# A Nanobody Against a Bacteroidales Excisionase

Just past a pair of prolines, in a loop near the start of the target chain, sits a leucine. It is our landmark on this excisionase from Bacteroidales, where the site runs from that loop across neighboring strands to an acidic stretch of helix.

Here is the target, possibly one domain of the protein: MREQTIDTTVCPPLKAEYLDIIDVSKLLKVEQKTVYNWVSAGKIPYLKANGRLLFLREEIDEMLRKQTTE

And here is our starting nanobody: QVQLVESGGGSVQAGGSLRLSCAASGTTSSIIIYGWFRQAPGKEREGVAALFSRLGKTYYADSVKGRFTVSLDNAKNTVYLQMNSLKPEDTALYYCAAEAVNTDPDDDELSSIYWGQGTQVTVSA

Numbering runs sequentially along each chain, with no antibody scheme, and our landmark is the target's Leu14. Every structure and every rise or fall in binding is a computed prediction, unchecked by measurement. Each step makes replacements in the best binder so far, the incumbent, and is compared with it.

## 1. Position 52 in CDR2

We begin with Phe52→Tyr, and computed binding stays about level. The binder's phenylalanine packs against the target's Glu58, and tyrosine does the same. The added hydroxyl finds no hydrogen-bond partner on the target, so the ring seems to be the working part. The starting design remains the incumbent.

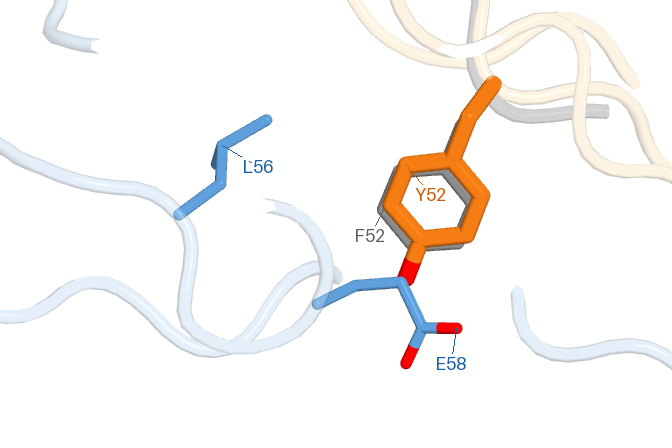
Phe52→Tyr beside target Leu56 and Glu58, with the old side chain gray, the new one orange and target residues blue. These views use one predicted model apiece and draw its polar contacts as dashes; the text counts only contacts that most of the models share.

## 2. Position 35 in CDR1

Gly35→Arg brings no clear predicted change. Glycine only grazes the target's Leu14, whereas arginine packs against it and hydrogen-bonds to its backbone. But the pose shifts: binder Glu109 gains a salt bridge to target Lys15, while binder Val101 leaves target Tyr18 and binder Lys57 approaches the like-charged target Arg65. These effects may cancel, and glycine stays.

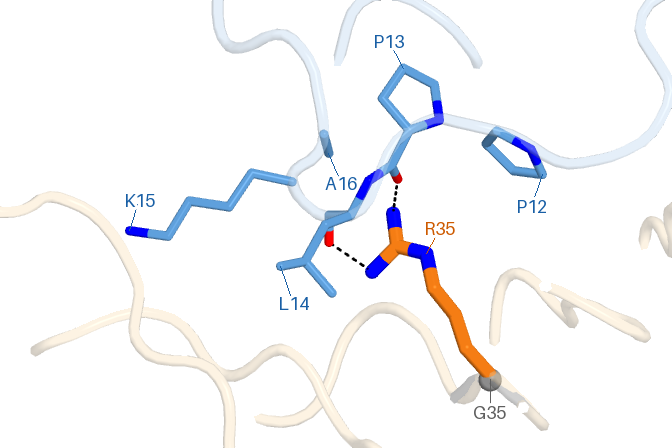
Gly35→Arg with the target stretch from Pro12 to Ala16.

## 3. Position 50 in CDR2

With Ala50→Gly, the design performs about the same in silico. Alanine's methyl group rests on the target's Pro12, which glycine hardly reaches. That small nonpolar contact appears dispensable in this design, but removing it earns nothing, so we keep alanine.

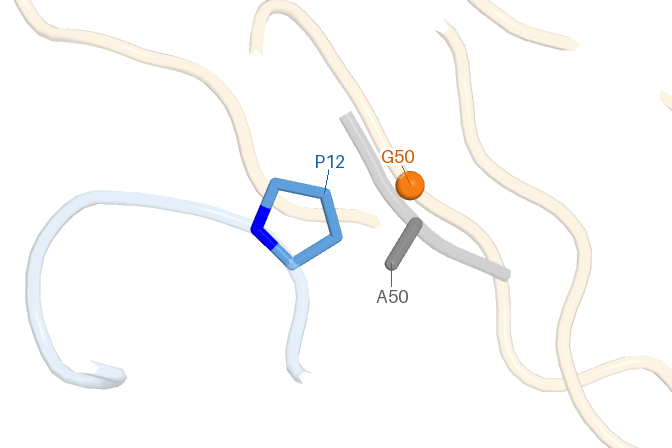
Ala50→Gly next to target Pro12.

## 4. Position 52 again

Next comes Phe52→Gly, and computed binding goes down. The packing against target Glu58 disappears, as does the salt bridge from binder Lys57 to that same glutamate. Since tyrosine is tolerated, we can infer that a ring here covers the glutamate's carbon chain and perhaps steadies its pairing with the lysine. Phenylalanine stays.

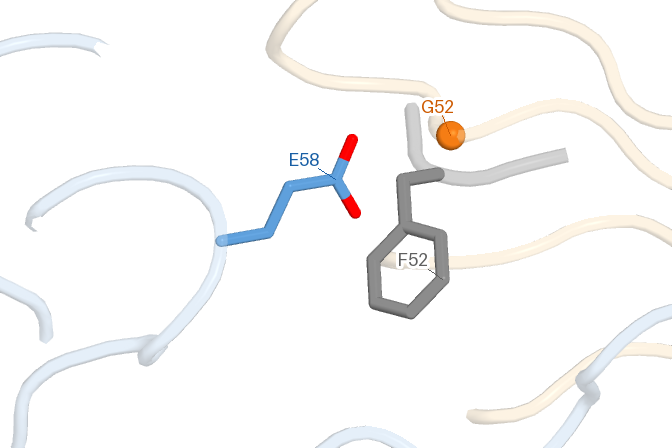
Phe52→Gly facing target Glu58.

## 5. Positions 54 and 98

Arg54→Leu together with Ala98→Gly gives a large predicted loss. In the incumbent, Arg54 of CDR2 hydrogen-bonds to the backbone of target Tyr46 and forms a salt bridge with target Glu59, and a leucine side chain can do neither. Ala98, in CDR3, has no lasting target contact, though glycine could loosen the loop. The variant cannot be placed reliably on the target, and we cannot divide the blame. Both replacements are dropped.

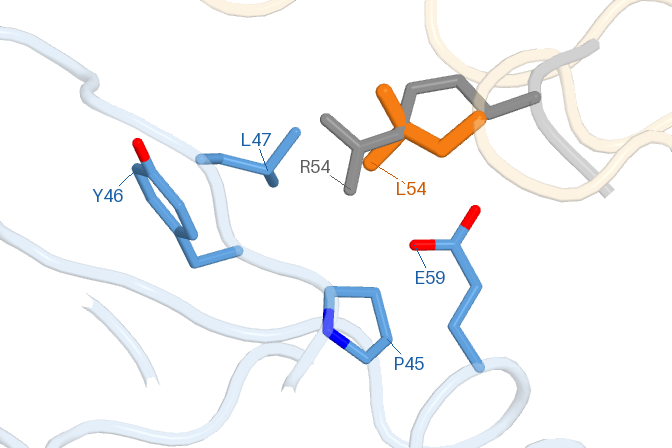
Arg54→Leu with target Pro45, Tyr46, Leu47 and Glu59.

## 6. Positions 50 and 55

Ala50→Pro with Leu55→Tyr is expected to make a far weaker binder. The incumbent's Ala50 meets target Pro12, and its Leu55 lies against Glu58, Glu59 and Glu62 on the target helix. Proline might distort the CDR2 backbone, or tyrosine might crowd the helix. With no trustworthy pose, these remain guesses, and neither replacement is kept.

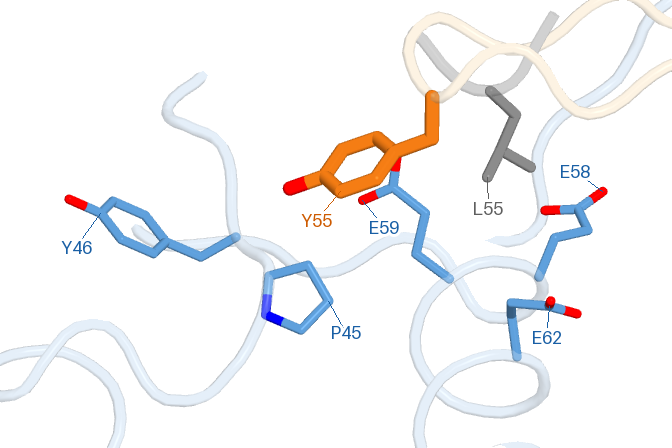
Leu55→Tyr near target Tyr46, Glu58, Glu59 and Glu62.

## 7. Position 99 in CDR3

The Glu99→Gln variant underperforms in silico. Glutamate packs against target Lys15 and hydrogen-bonds to both target Tyr18 and the backbone of target Ala16. Glutamine retains only the backbone bond. The two side chains are nearly the same size, which points to the charge: a carboxylate is a strong acceptor for a tyrosine hydroxyl and suits a neighboring lysine. We keep glutamate.

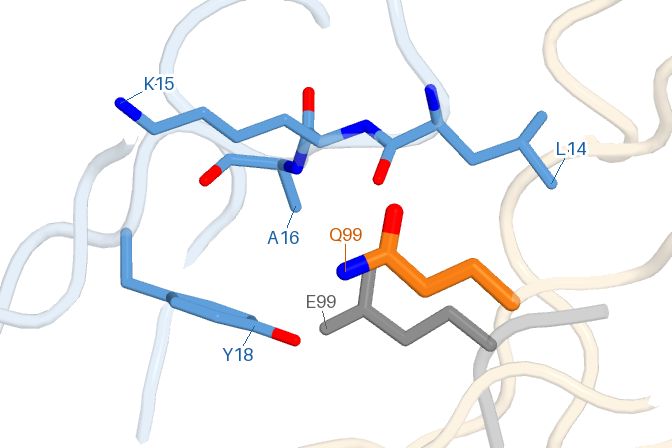
Glu99→Gln with target Leu14, Lys15, Ala16 and Tyr18.

## 8. Position 107 in CDR3

Asp107→Ser leaves computed binding essentially unchanged. Either residue hydrogen-bonds to the target's Asn50 through the binder's backbone, which probably explains why the side chain matters so little. The incumbent stands.

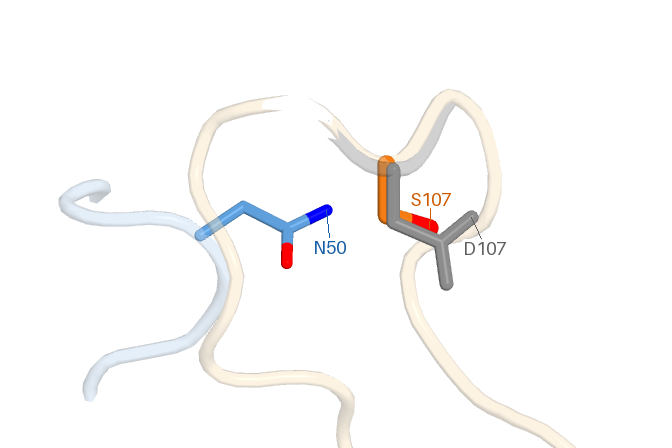
Asp107→Ser beside target Asn50.

## 9. Position 110 in CDR3

Leu110→Glu is predicted to boost binding. Leucine packs against the target's Tyr18 and Leu54. Glutamate preserves that packing and adds a salt bridge to target Lys15, which now also forms a salt bridge with binder Glu99 and a hydrogen bond with binder Ser111. The spot seems to suit a carbon stem with a negative tip. This design becomes the incumbent.

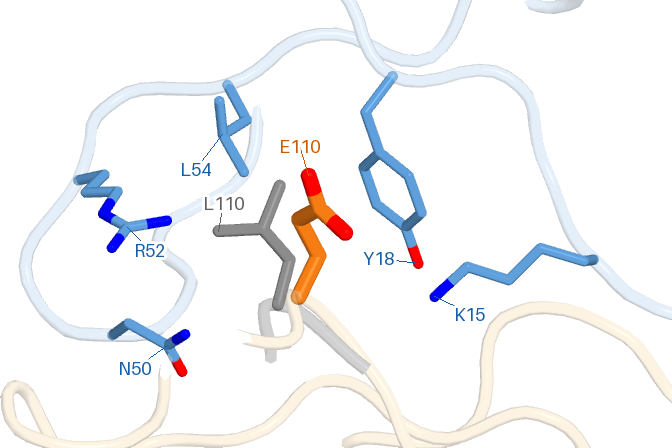
Leu110→Glu among target Lys15, Tyr18, Arg52 and Leu54.

## 10. Position 52 with Glu110 in place

Phe52→Tyr, now on the new incumbent, is again a draw in silico. Both rings lie against target Glu58, and the hydroxyl still adds no evident contact. We carry on with phenylalanine.

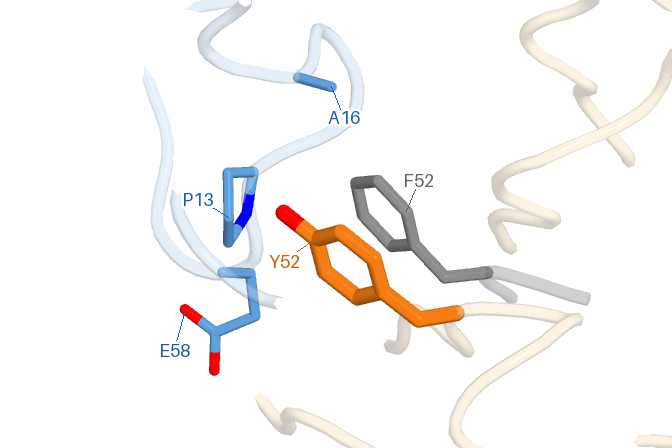
Phe52→Tyr with target Pro13, Ala16 and Glu58.

## 11. Positions 33 and 104

Ile33→Leu combined with Asp104→Tyr yields a predicted gain. In CDR1, isoleucine packs on target Leu14 and Ala16, while leucine, branching farther from the backbone, meets target Pro13 and Lys15. In CDR3, both residues at 104 merely brush target Asn50.

Elsewhere, binder Tyr59 gains packing on target Glu58, but other contacts lapse, including binder Ser111's bond to target Lys15. A better fit along the loop is plausible, yet nothing separates the two replacements. Both enter the incumbent.

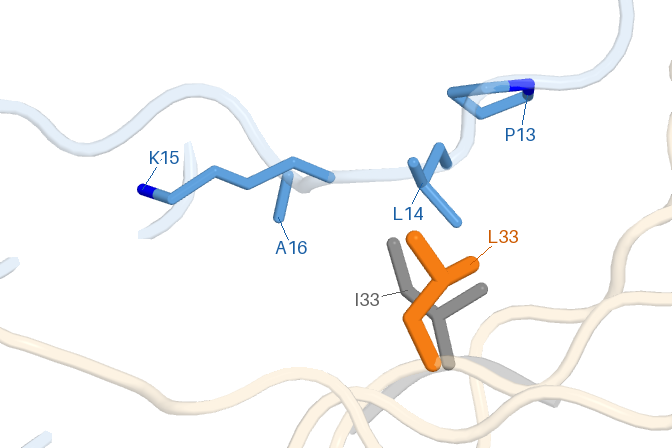
Ile33→Leu along target Pro13, Leu14, Lys15 and Ala16.

## 12. Position 50 again

With Ala50→Trp, computed binding goes down. Alanine now touches both target prolines, Pro12 and Pro13, while the much larger tryptophan packs only on Pro12. Binder Leu33 and Phe52 lose Pro13 too, and Leu33 trades target Lys15 for Leu14. The bulk seems to disturb the fit around the prolines, so alanine stays.

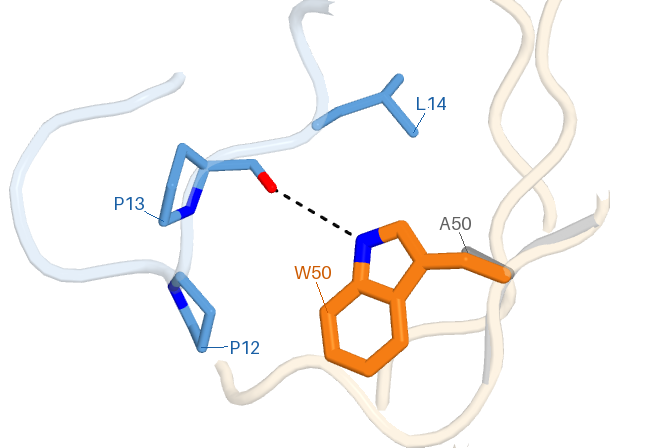
Ala50→Trp near target Pro12, Pro13 and Leu14, with the old binder laid onto the new pose.

## 13. Positions 50 and 102

Ala50→Ile plus Asn102→Ile underperforms by a wide margin in silico. Isoleucine at 50 only skims the target from Cys11 to Leu14, and binder Leu33 and Phe52 again lose target Pro13. Position 102, in CDR3, keeps its backbone-to-backbone hydrogen bond with target Asn50. The resemblance to tryptophan suggests crowding at 50, though the replacement at 102 may contribute. We keep neither.

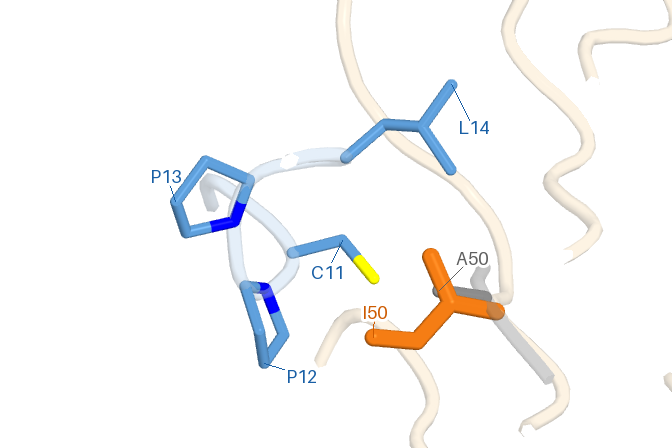
Ala50→Ile with target Cys11, Pro12, Pro13 and Leu14.

## 14. Position 107 again

Asp107→Thr is predicted to bind about as well as the incumbent. The backbone hydrogen bond to target Asn50 goes, and threonine makes no lasting target contact. So even that bond appears optional, and aspartate remains.

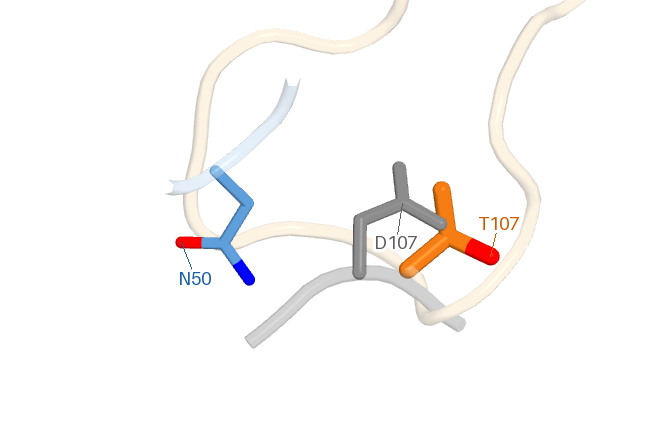
Asp107→Thr near target Asn50.

## 15. Positions 50 and 113

Ala50→Gly with Ile113→Phe is expected to be a weaker binder. Glycine gives up the packing on target Pro12 and Pro13. In CDR3, isoleucine touches target Leu14 and Lys15, but phenylalanine only Leu14. It is tempting to blame the ring, since glycine alone is neutral in step 3. That step uses an earlier design, however, in which alanine does not pack on Pro13. Either replacement could matter, and both are discarded.

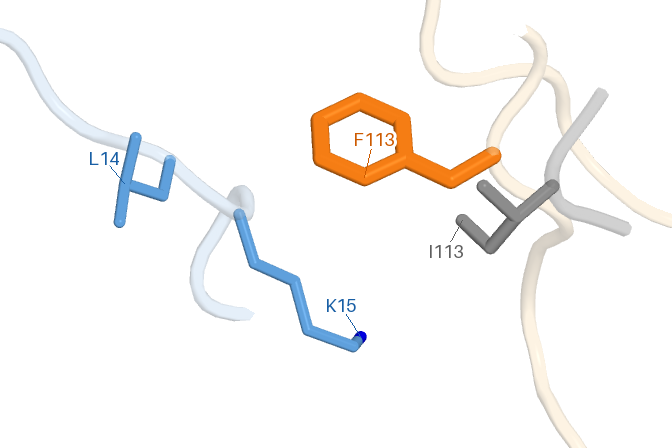
Ile113→Phe beside target Leu14 and Lys15.

## 16. Position 110 again

Glu110→Asp is predicted to diminish binding. In this incumbent, glutamate forms salt bridges with target Lys15 and Arg52 and packs on target Tyr18 and Leu54. Aspartate, one carbon shorter, holds Arg52 and Leu54 but loses Lys15 and Tyr18. Taken with the original leucine, this suggests that the position needs both charge and reach. Glutamate stays.

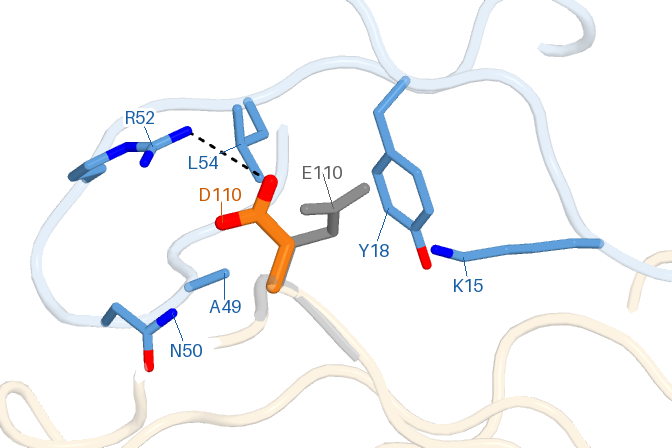
Glu110→Asp among target Lys15, Tyr18, Arg52 and Leu54.

## 17. Position 54 alone

Under Arg54→Pro, computed binding goes down sharply. Arginine bonds to the backbone of target Tyr46, packs on target Leu47 and pairs with target Glu59, whereas the proline variant finds no dependable pose. Proline may also strain CDR2, but it shares with the leucine of step 5 the loss of a long, positive hydrogen-bond donor, a plausible common cause. We retain arginine.

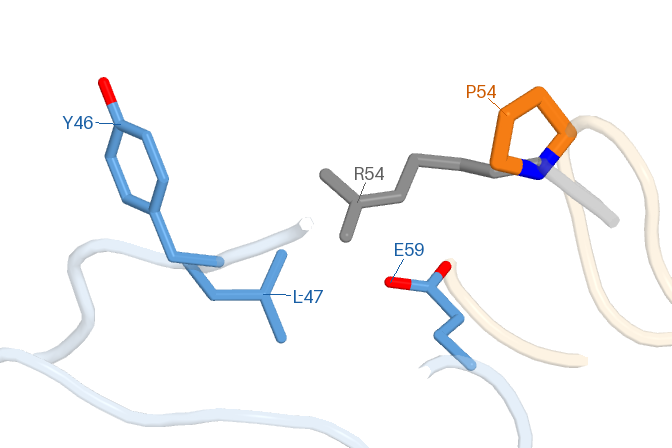
Arg54→Pro near target Tyr46, Leu47 and Glu59, with the variant laid onto the earlier design's pose.

## 18. Position 55 in CDR2

The Leu55→Ile variant outperforms the incumbent in silico. Leucine here packs on target Glu58 and Glu62, and isoleucine adds Glu59. Binder Arg54 also gains packing on target Glu59, and binder Val101 on target Leu47, while binder Ile113 loses target Lys15. Isoleucine's shape may suit the helix, but leucine also reaches Glu59 in several losing variants, so that contact alone cannot explain the gain. We adopt isoleucine.

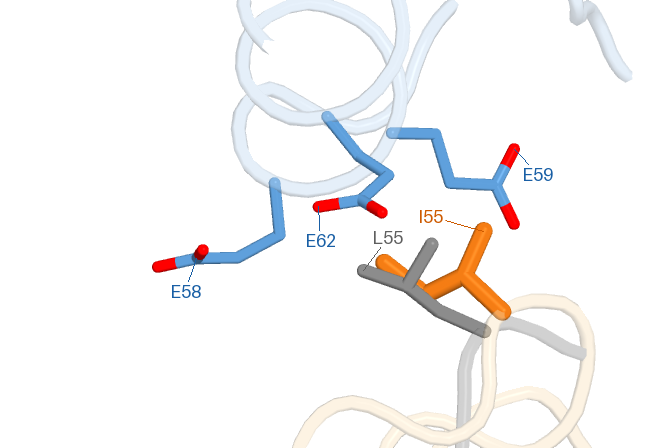
Leu55→Ile against target Glu58, Glu59 and Glu62.

## What this target wants

The best design overall carries Ile33→Leu, Leu55→Ile, Asp104→Tyr and Leu110→Glu. It is expected to be a much stronger binder than the start, and its interface is modelled with confidence.

Here is its sequence: QVQLVESGGGSVQAGGSLRLSCAASGTTSSIILYGWFRQAPGKEREGVAALFSRIGKTYYADSVKGRFTVSLDNAKNTVYLQMNSLKPEDTALYYCAAEAVNTYPDDDEESSIYWGQGTQVTVSA

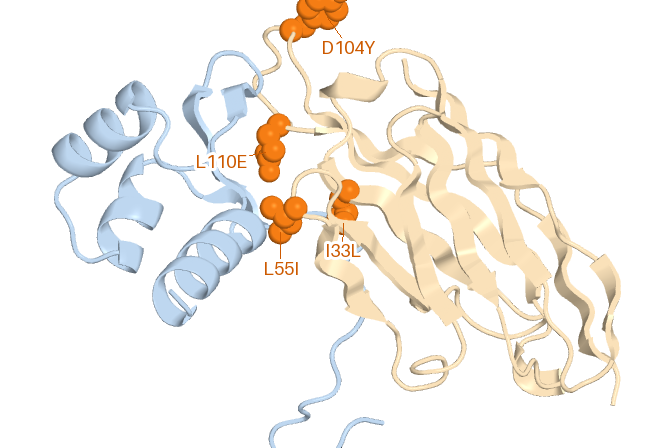
The final complex, with the target pale blue, the binder pale orange and side chains that differ from the start as orange spheres.

Around the target's Lys15, Tyr18 and Arg52, the predictions favor glutamate at binder positions 99 and 110, offering both negative charge and reach. At the acidic helix, they favor arginine at binder 54, an aromatic ring at 52 and isoleucine at 55.

Along the target's proline loop, they favor a small residue at binder 50 and nonpolar neighbors. Leucine at 33 fits there, although its predicted gain is shared with Tyr104. Binder Phe37, Ile113 and Trp115 cover our landmark, Leu14. Target Asn50 is held through the binder's backbone, and binder 107 tolerates several small polar residues.

The predictions argue against bulk at binder 50, stripping the ring from 52, giving up the arginine at 54, neutralizing 99 and shortening 110.